The target is a phospholipase D-like domain-containing protein from Actinomycetota.

Target sequence: MKSRSLRTSALSSHEELADALQGLFVAELLDPSSPIWIVTPWISDVVVIDNRSGLFTGLLPDLPRHPIRLIEVLASLLQRGGAVVIACRPDDHNRSFVDQLQNRASADGESHHRLSCRYASELHEKGILSGNVLVSGSMNLTYNGIRRLEESIVITNDADSVARTRHAYEDRWGVA

Starting minibinder: MLEKLRERIKKLSELLEEGDYEAAIEFAETTLEEFGNEDEEDYSSAFLFLLIFQPIIAKLRRRR

All structures here are models, and every effect on binding is predicted from them rather than measured.

## Positions 16 and 52

The first variant changes the binder's L to I at position 16 and I to L at 52. In the starting design, our initial reference, L16 rests against target G58 and L59, and I52 against G23. The predicted effect on binding is neutral. I16 only grazes its partners, while L52 meets target V26. Both swaps preserve size and hydrophobicity, which may explain the tolerance. Neither is kept.

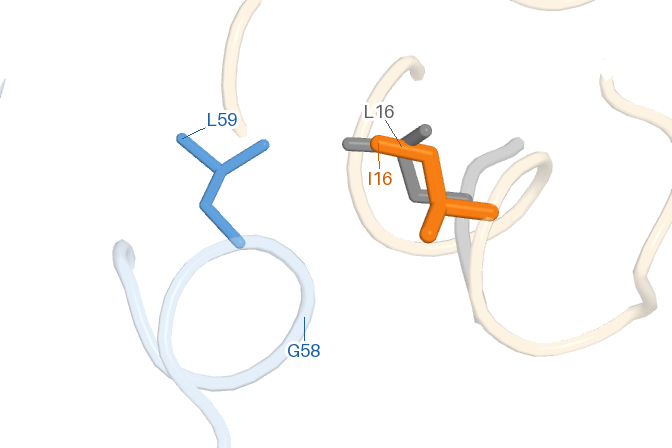
L to I at 16 near target G58 and L59, with the old side chain gray, the new one orange and target residues blue. Only one of the repeated predictions is pictured each time, with dashes for its possible hydrogen bonds; the description keeps to bonds found in a majority of the models.

## Positions 44 and 47

Next come S to N at 44 and F to V at 47, in the third helix. S44 hydrogen-bonds to target E16, and F47 lies against M1, R4, I155 and T156. The variant is predicted to bind neither more strongly nor more weakly, so the reference stays. N44 retains the hydrogen bond, while V47 meets target S9 in a shifted pose, which perhaps compensates for the missing ring.

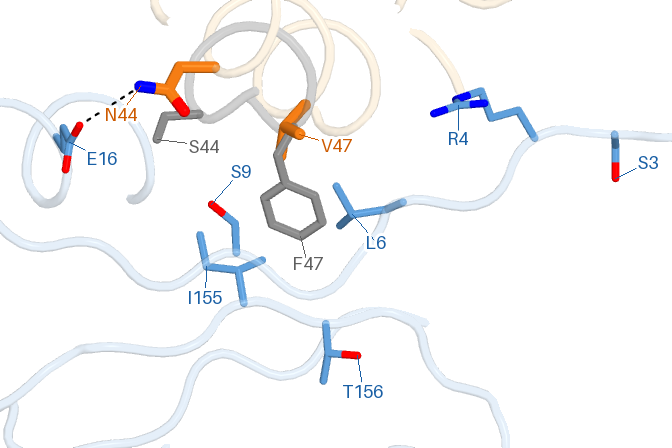
S to N at 44 and F to V at 47, with target residues including R4, S9, E16 and I155.

## Positions 10 and 13

In the first helix, K becomes Y at 10 and S becomes G at 13. K10 brushes target L55, and S13 hydrogen-bonds to that residue's backbone. With both in place, predicted binding rises, making this the reference. Y10 covers L55 and hydrogen-bonds to the target's S53 backbone, while G13 skims G58 and L59. Tyrosine offers both a nonpolar face and a polar tip, but the gain belongs to the pair.

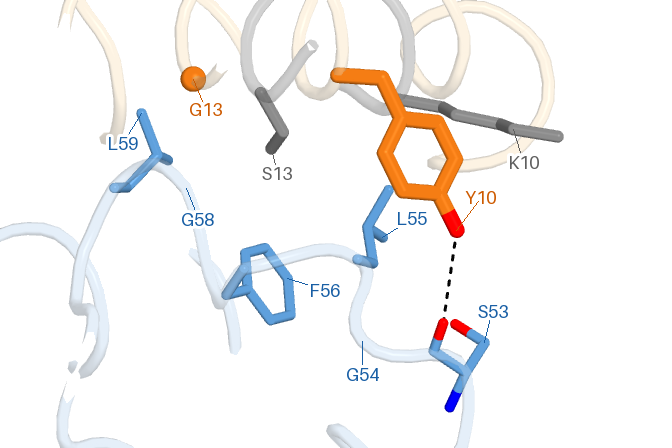
K to Y at 10 and S to G at 13 beside target S53, L55, G58 and L59.

## Positions 40 and 43

This variant has E to S at 40, a loop position with no lasting target contact, and Y to P at 43, where tyrosine leans on target R4 and L6. Its predicted binding is stronger than the reference's, and both substitutions carry forward. S40 stays clear of the target, and P43 only grazes L6 and S9. The contacts don't explain the gain, though proline often suits the start of a helix, as here.

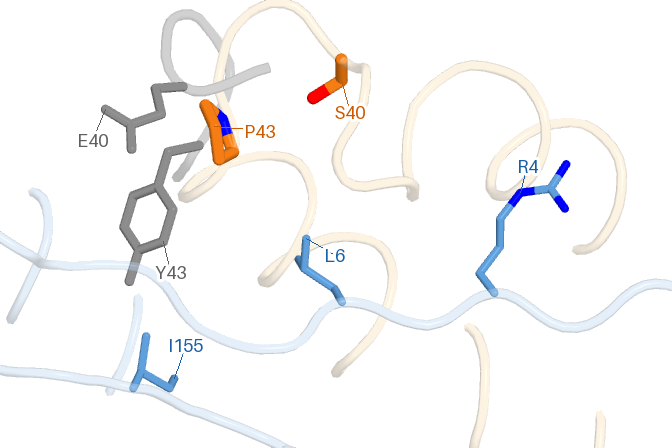
E to S at 40 and Y to P at 43, with target R4, L6 and I155.

## Position 9

Here I becomes H at 9, replacing a side chain nestled against target L55 and F56. The predicted effect is a large reduction in binding, and the substitution is dropped. The model cannot place this variant reliably, so its contacts are unknown. A polar ring probably suits this greasy patch poorly.

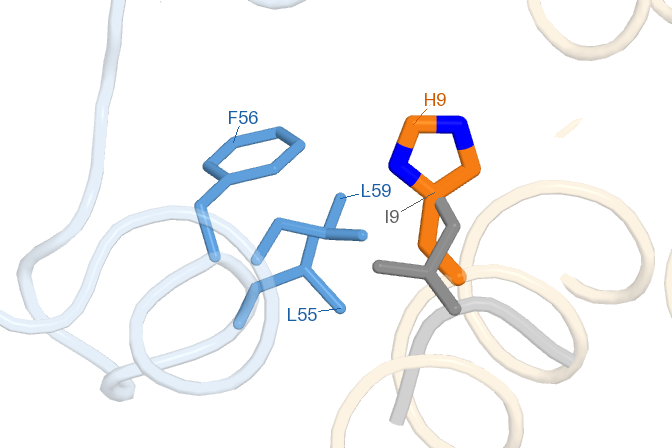
I to H at 9 near target L55, F56 and L59.

## Positions 51 and 57

The substitutions are L to I at 51 and I to L at 57. L51 sits against target G23, L24 and V133, while I57 has no consistent partner. The variant is predicted to bind about as well as the reference, which stays. I51 lightly touches A20, L24 and A27, and L57 remains off the interface. Staying hydrophobic may be enough at 51.

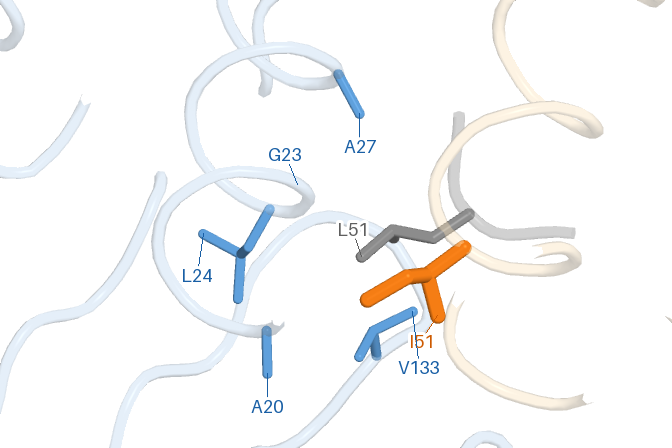
L to I at 51 among target A20, G23, L24, A27 and V133.

## Positions 13, 17 and 48

This variant combines G to A at 13, E to R at 17 and L to D at 48. G13 skims target G58 and L59, E17 rests on G58, and L48 covers D19 and A20. Predicted binding falls sharply, and none is kept. The pose shifts: A13 settles against G58 and L59, R17 loses contact, and D48 forms a salt bridge with target R4. Putting a charge where leucine sat beside an acidic residue is a plausible cost, though not an isolated one.

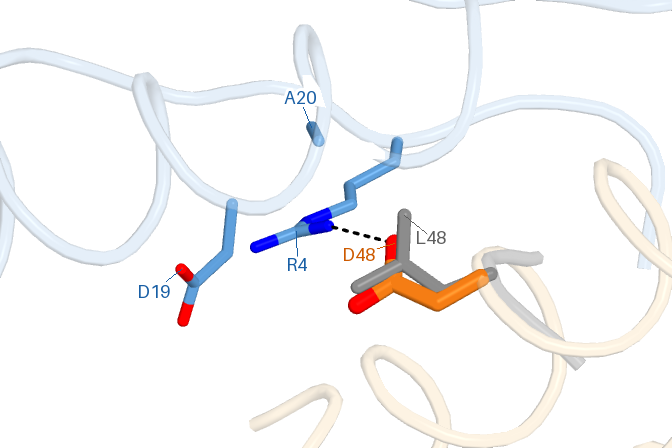
L to D at 48 with target R4, D19 and A20.

## Position 16

Now L becomes Q at 16, where leucine contacts target L59. Predicted binding is on par with the reference, which is retained. Q16 hydrogen-bonds to the L59 backbone, perhaps trading one modest contact for another.

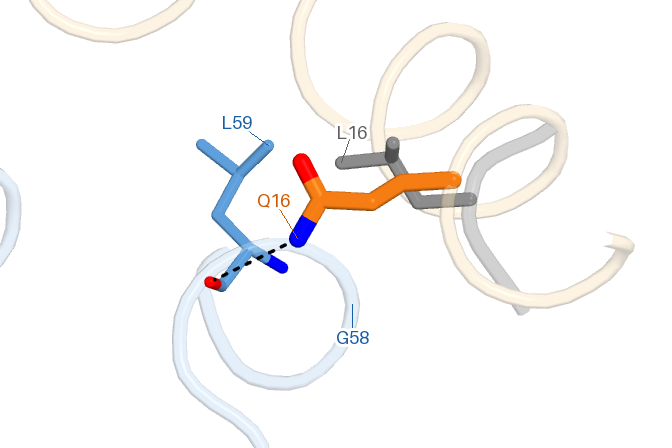
L to Q at 16 beside target G58 and L59.

## Position 55

In the third helix, P becomes S at 55, where proline touches target A27. The predicted effect is an improvement, giving a new reference. S55 hydrogen-bonds to the A27 backbone and contacts A27 and L30. The pose shifts, and binder R6 gains a salt bridge to target D19. Proline interrupts a helix's backbone hydrogen bonding, so removing it may let the helix seat better.

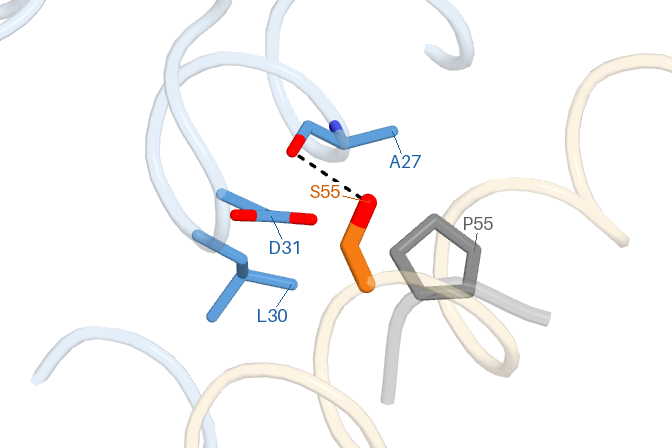
P to S at 55 near target A27, L30 and D31.

## Positions 12, 42, 49 and 59

Here L becomes F at 12, D becomes N at 42, F becomes Y at 49 and K becomes L at 59. L12 touches target L59, D42 brushes R4, F49 lies on D19 and G23, and K59 sits near the similarly charged R80. The variant is predicted to be a much weaker binder and is discarded.

F12 keeps its partner, N42 has none, Y49 contacts target D19 and F56 and hydrogen-bonds to Q22, and binder L59 meets L30. Binder S55 loses its hold on A27 and L30, perhaps because bulkier rings disturb the fit.

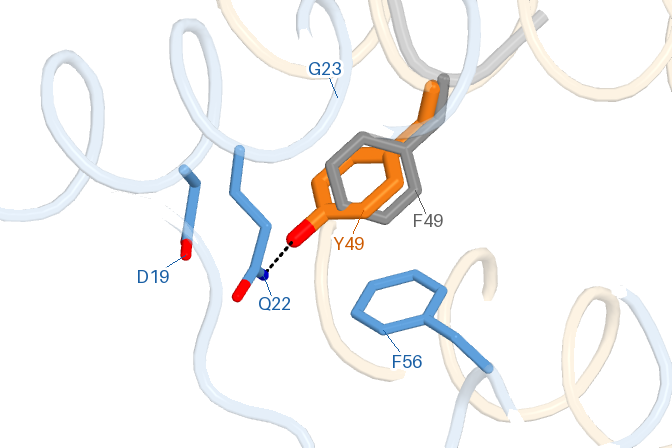
F to Y at 49 with target D19, Q22, G23 and F56.

## Position 32

In the second helix, L becomes Y at 32, a position with no regular target contact. Predicted binding falls steeply, so leucine stays. Y32 reaches target M1 and hydrogen-bonds to the K2 backbone, but the pose shifts, breaking binder R6's salt bridge and Y10's hydrogen bond. The new contacts seem to cost more than they bring.

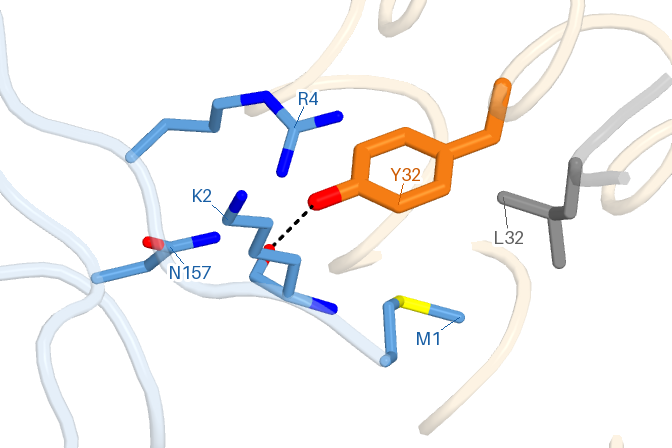
L to Y at 32 near target M1, K2, R4 and N157.

## Positions 14, 44 and 59

This variant takes E to G at 14, S to V at 44 and K to L at 59. E14 is off the interface, S44 touches target I155, and K59 is near R80. Predicted binding is weaker, and the reference stands. G14 makes no steady contact, V44 grazes target L6, T8 and A20, and binder L59 brushes L30. Glycine may destabilize the first helix, though it is not tested alone.

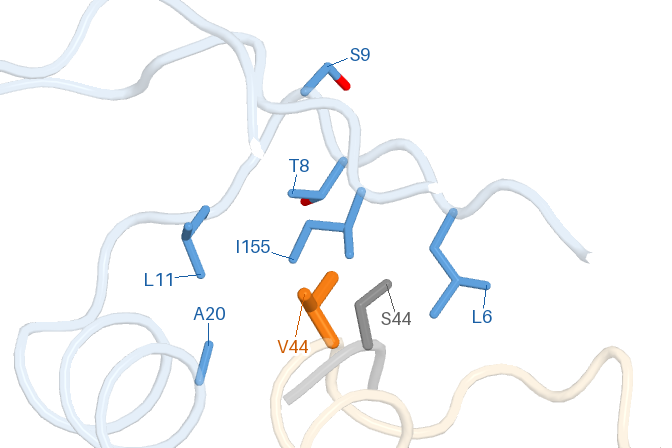
S to V at 44 with target residues including L6, T8, A20 and I155.

## Positions 6 and 17

Next are R to K at 6 and E to Q at 17. R6 pairs with target D19 and leans on L55, while E17 rests on G58. The predicted effect is neutral, and neither is adopted. The L55 and G58 contacts survive but the salt bridge does not, suggesting it is dispensable.

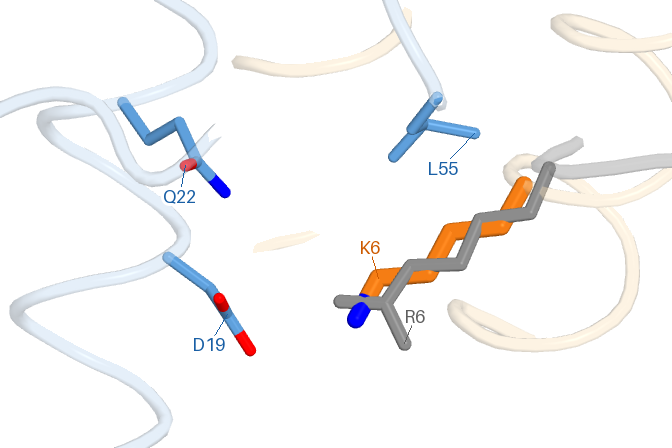
R to K at 6 with target D19, Q22 and L55.

## Positions 48 and 62

Here L becomes N at 48 and R becomes H at 62. L48 contacts target A20 and I155, and R62 forms a salt bridge with D31. The variant is predicted to bind far more weakly and is set aside. In a shifted pose, N48 only skims target E16 and A20, while H62 hydrogen-bonds to D31. Either lost hydrophobic contact or the lost charge pair could be responsible.

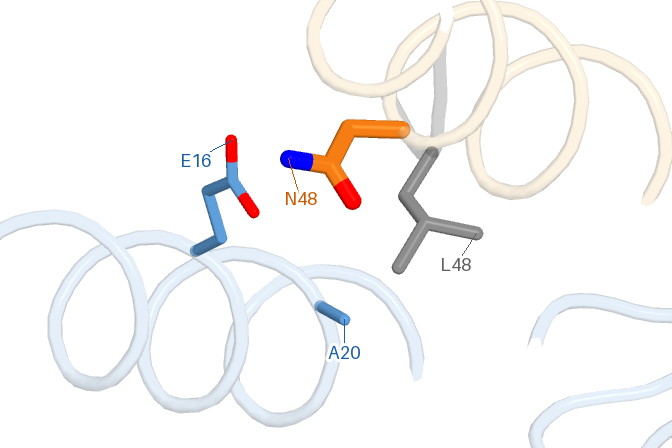
L to N at 48 near target E16 and A20, with the old binder laid onto the new pose.

## Positions 10 and 33

The substitutions are Y to L at 10 and E to R at 33. Y10 hydrogen-bonds to target S53 and covers L55, while E33 has no stable partner. Predicted binding stays level, leaving the reference unchanged. R33 remains unengaged and L10 keeps only the L55 contact, so covering that leucine may matter more than the hydrogen bond.

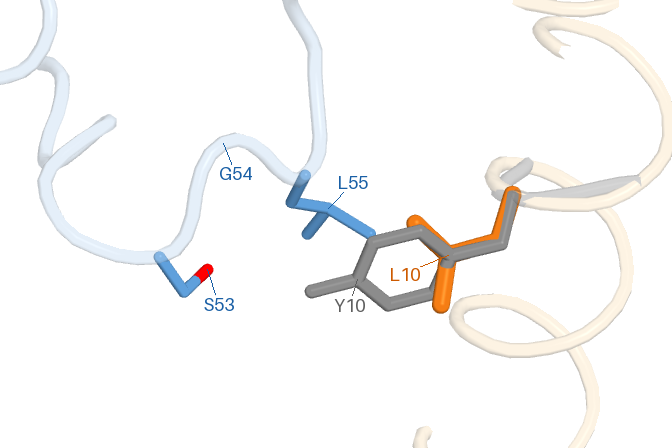
Y to L at 10 beside target S53, G54 and L55.

## Positions 44, 48 and 59

This variant joins S to V at 44, L to F at 48 and K to L at 59. S44 touches target I155, L48 touches A20 and I155, and K59 lies near R80. Predicted binding is stronger, and all three enter the reference.

V44 retains the I155 contact, binder L59 brushes L30, and F48 spreads across target A20, L21, G23, L24, V135 and I155. The ring probably fills this nonpolar hollow better. The same substitutions at 44 and 59 fared worse alongside G14, which points toward F48, although dropping that glycine could also matter.

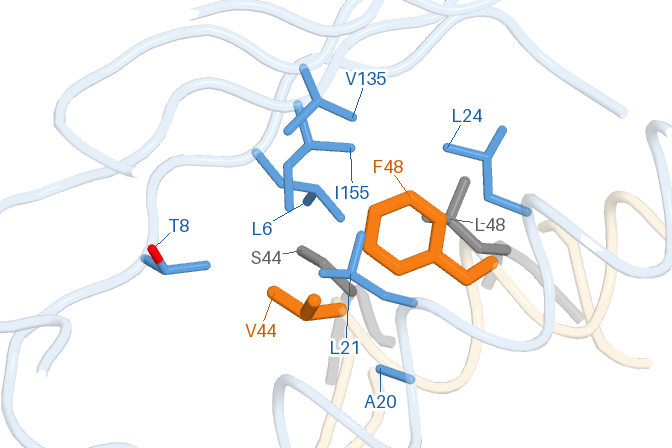
S to V at 44 and L to F at 48, with target residues including A20, L24, V135 and I155.

## Position 56

Now I becomes L at 56, where isoleucine rests on target L30. The predicted effect is a reduction, so the reference stays. L56 still meets L30, but contacts elsewhere rearrange, with binder I9 losing target F56. The local contact offers no clear explanation.

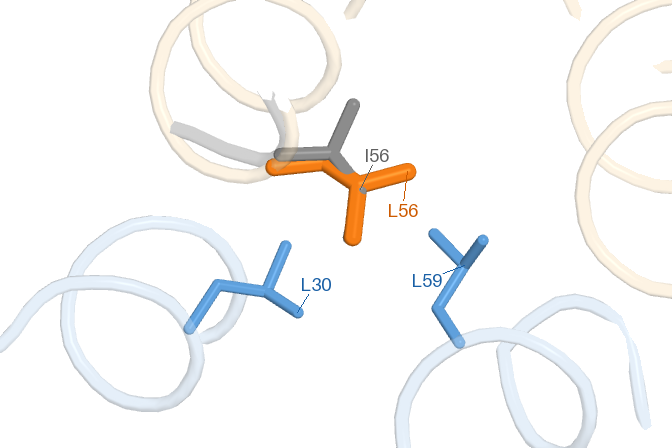
I to L at 56 near target L30 and L59.

## Positions 12, 42, 56 and 64

Here L becomes T at 12, D becomes N at 42, I becomes L at 56 and R becomes Q at 64. L12 grazes target L59, I56 rests on L30, and the other two lack steady contacts. The variant is predicted to be the stronger binder and becomes the reference.

T12 and L56 keep those contacts, Q64 stays free, and N42 brushes target E16, which now hydrogen-bonds to the backbone of binder V44 and S45. Removing the negative charge at 42 may ease that approach. Since L56 alone lowers predicted binding, the gain likely depends on its companions.

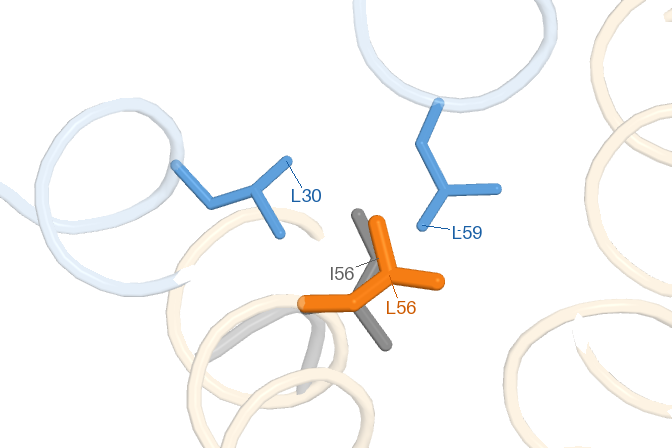
I to L at 56 with target L30 and L59.

## What the target wants

That last variant is the best overall, with a confidently modelled interface and far stronger predicted binding than the start.

Final sequence: MLEKLRERIYKTGELLEEGDYEAAIEFAETTLEEFGNEDSENPVSAFFFLLIFQSLIALLRRRQ

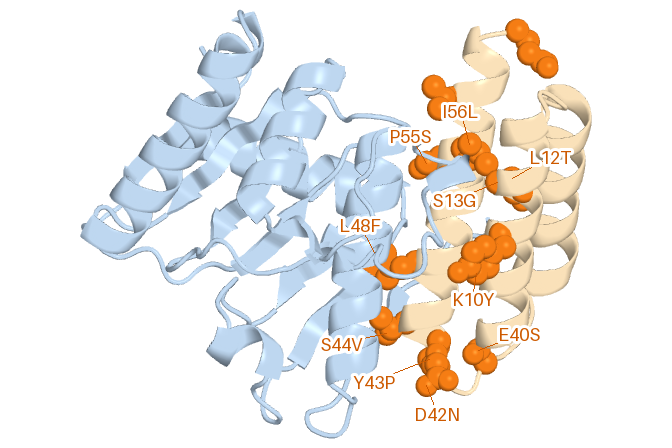
The final complex, with the target pale blue, the binder pale orange and side chains that differ from the start as orange spheres.

The predictions favor a largely hydrophobic third helix. Binder F48 and L51 cover the target surface around A20, L24, V133 and I155, with V44 and F47 alongside, while positions 52, 56 and 59 extend the contact toward target V26 and L30. Position 48 appears to want a large nonpolar side chain, and 55 does better with serine than proline. On the first helix, the predictions favor isoleucine at 9 against target L55 and F56, with tyrosine or leucine at 10.

Polar contacts border this core: the binder's backbone at 44 and 45 meets target E16, and R62 pairs with D31. Positions 6 and 16 are more forgiving.

The predictions argue against histidine at 9 and tyrosine at 32 and, less directly, against polar residues at 48. A new hydrogen bond or salt bridge is no guarantee of a gain, especially when it comes with lost contacts elsewhere.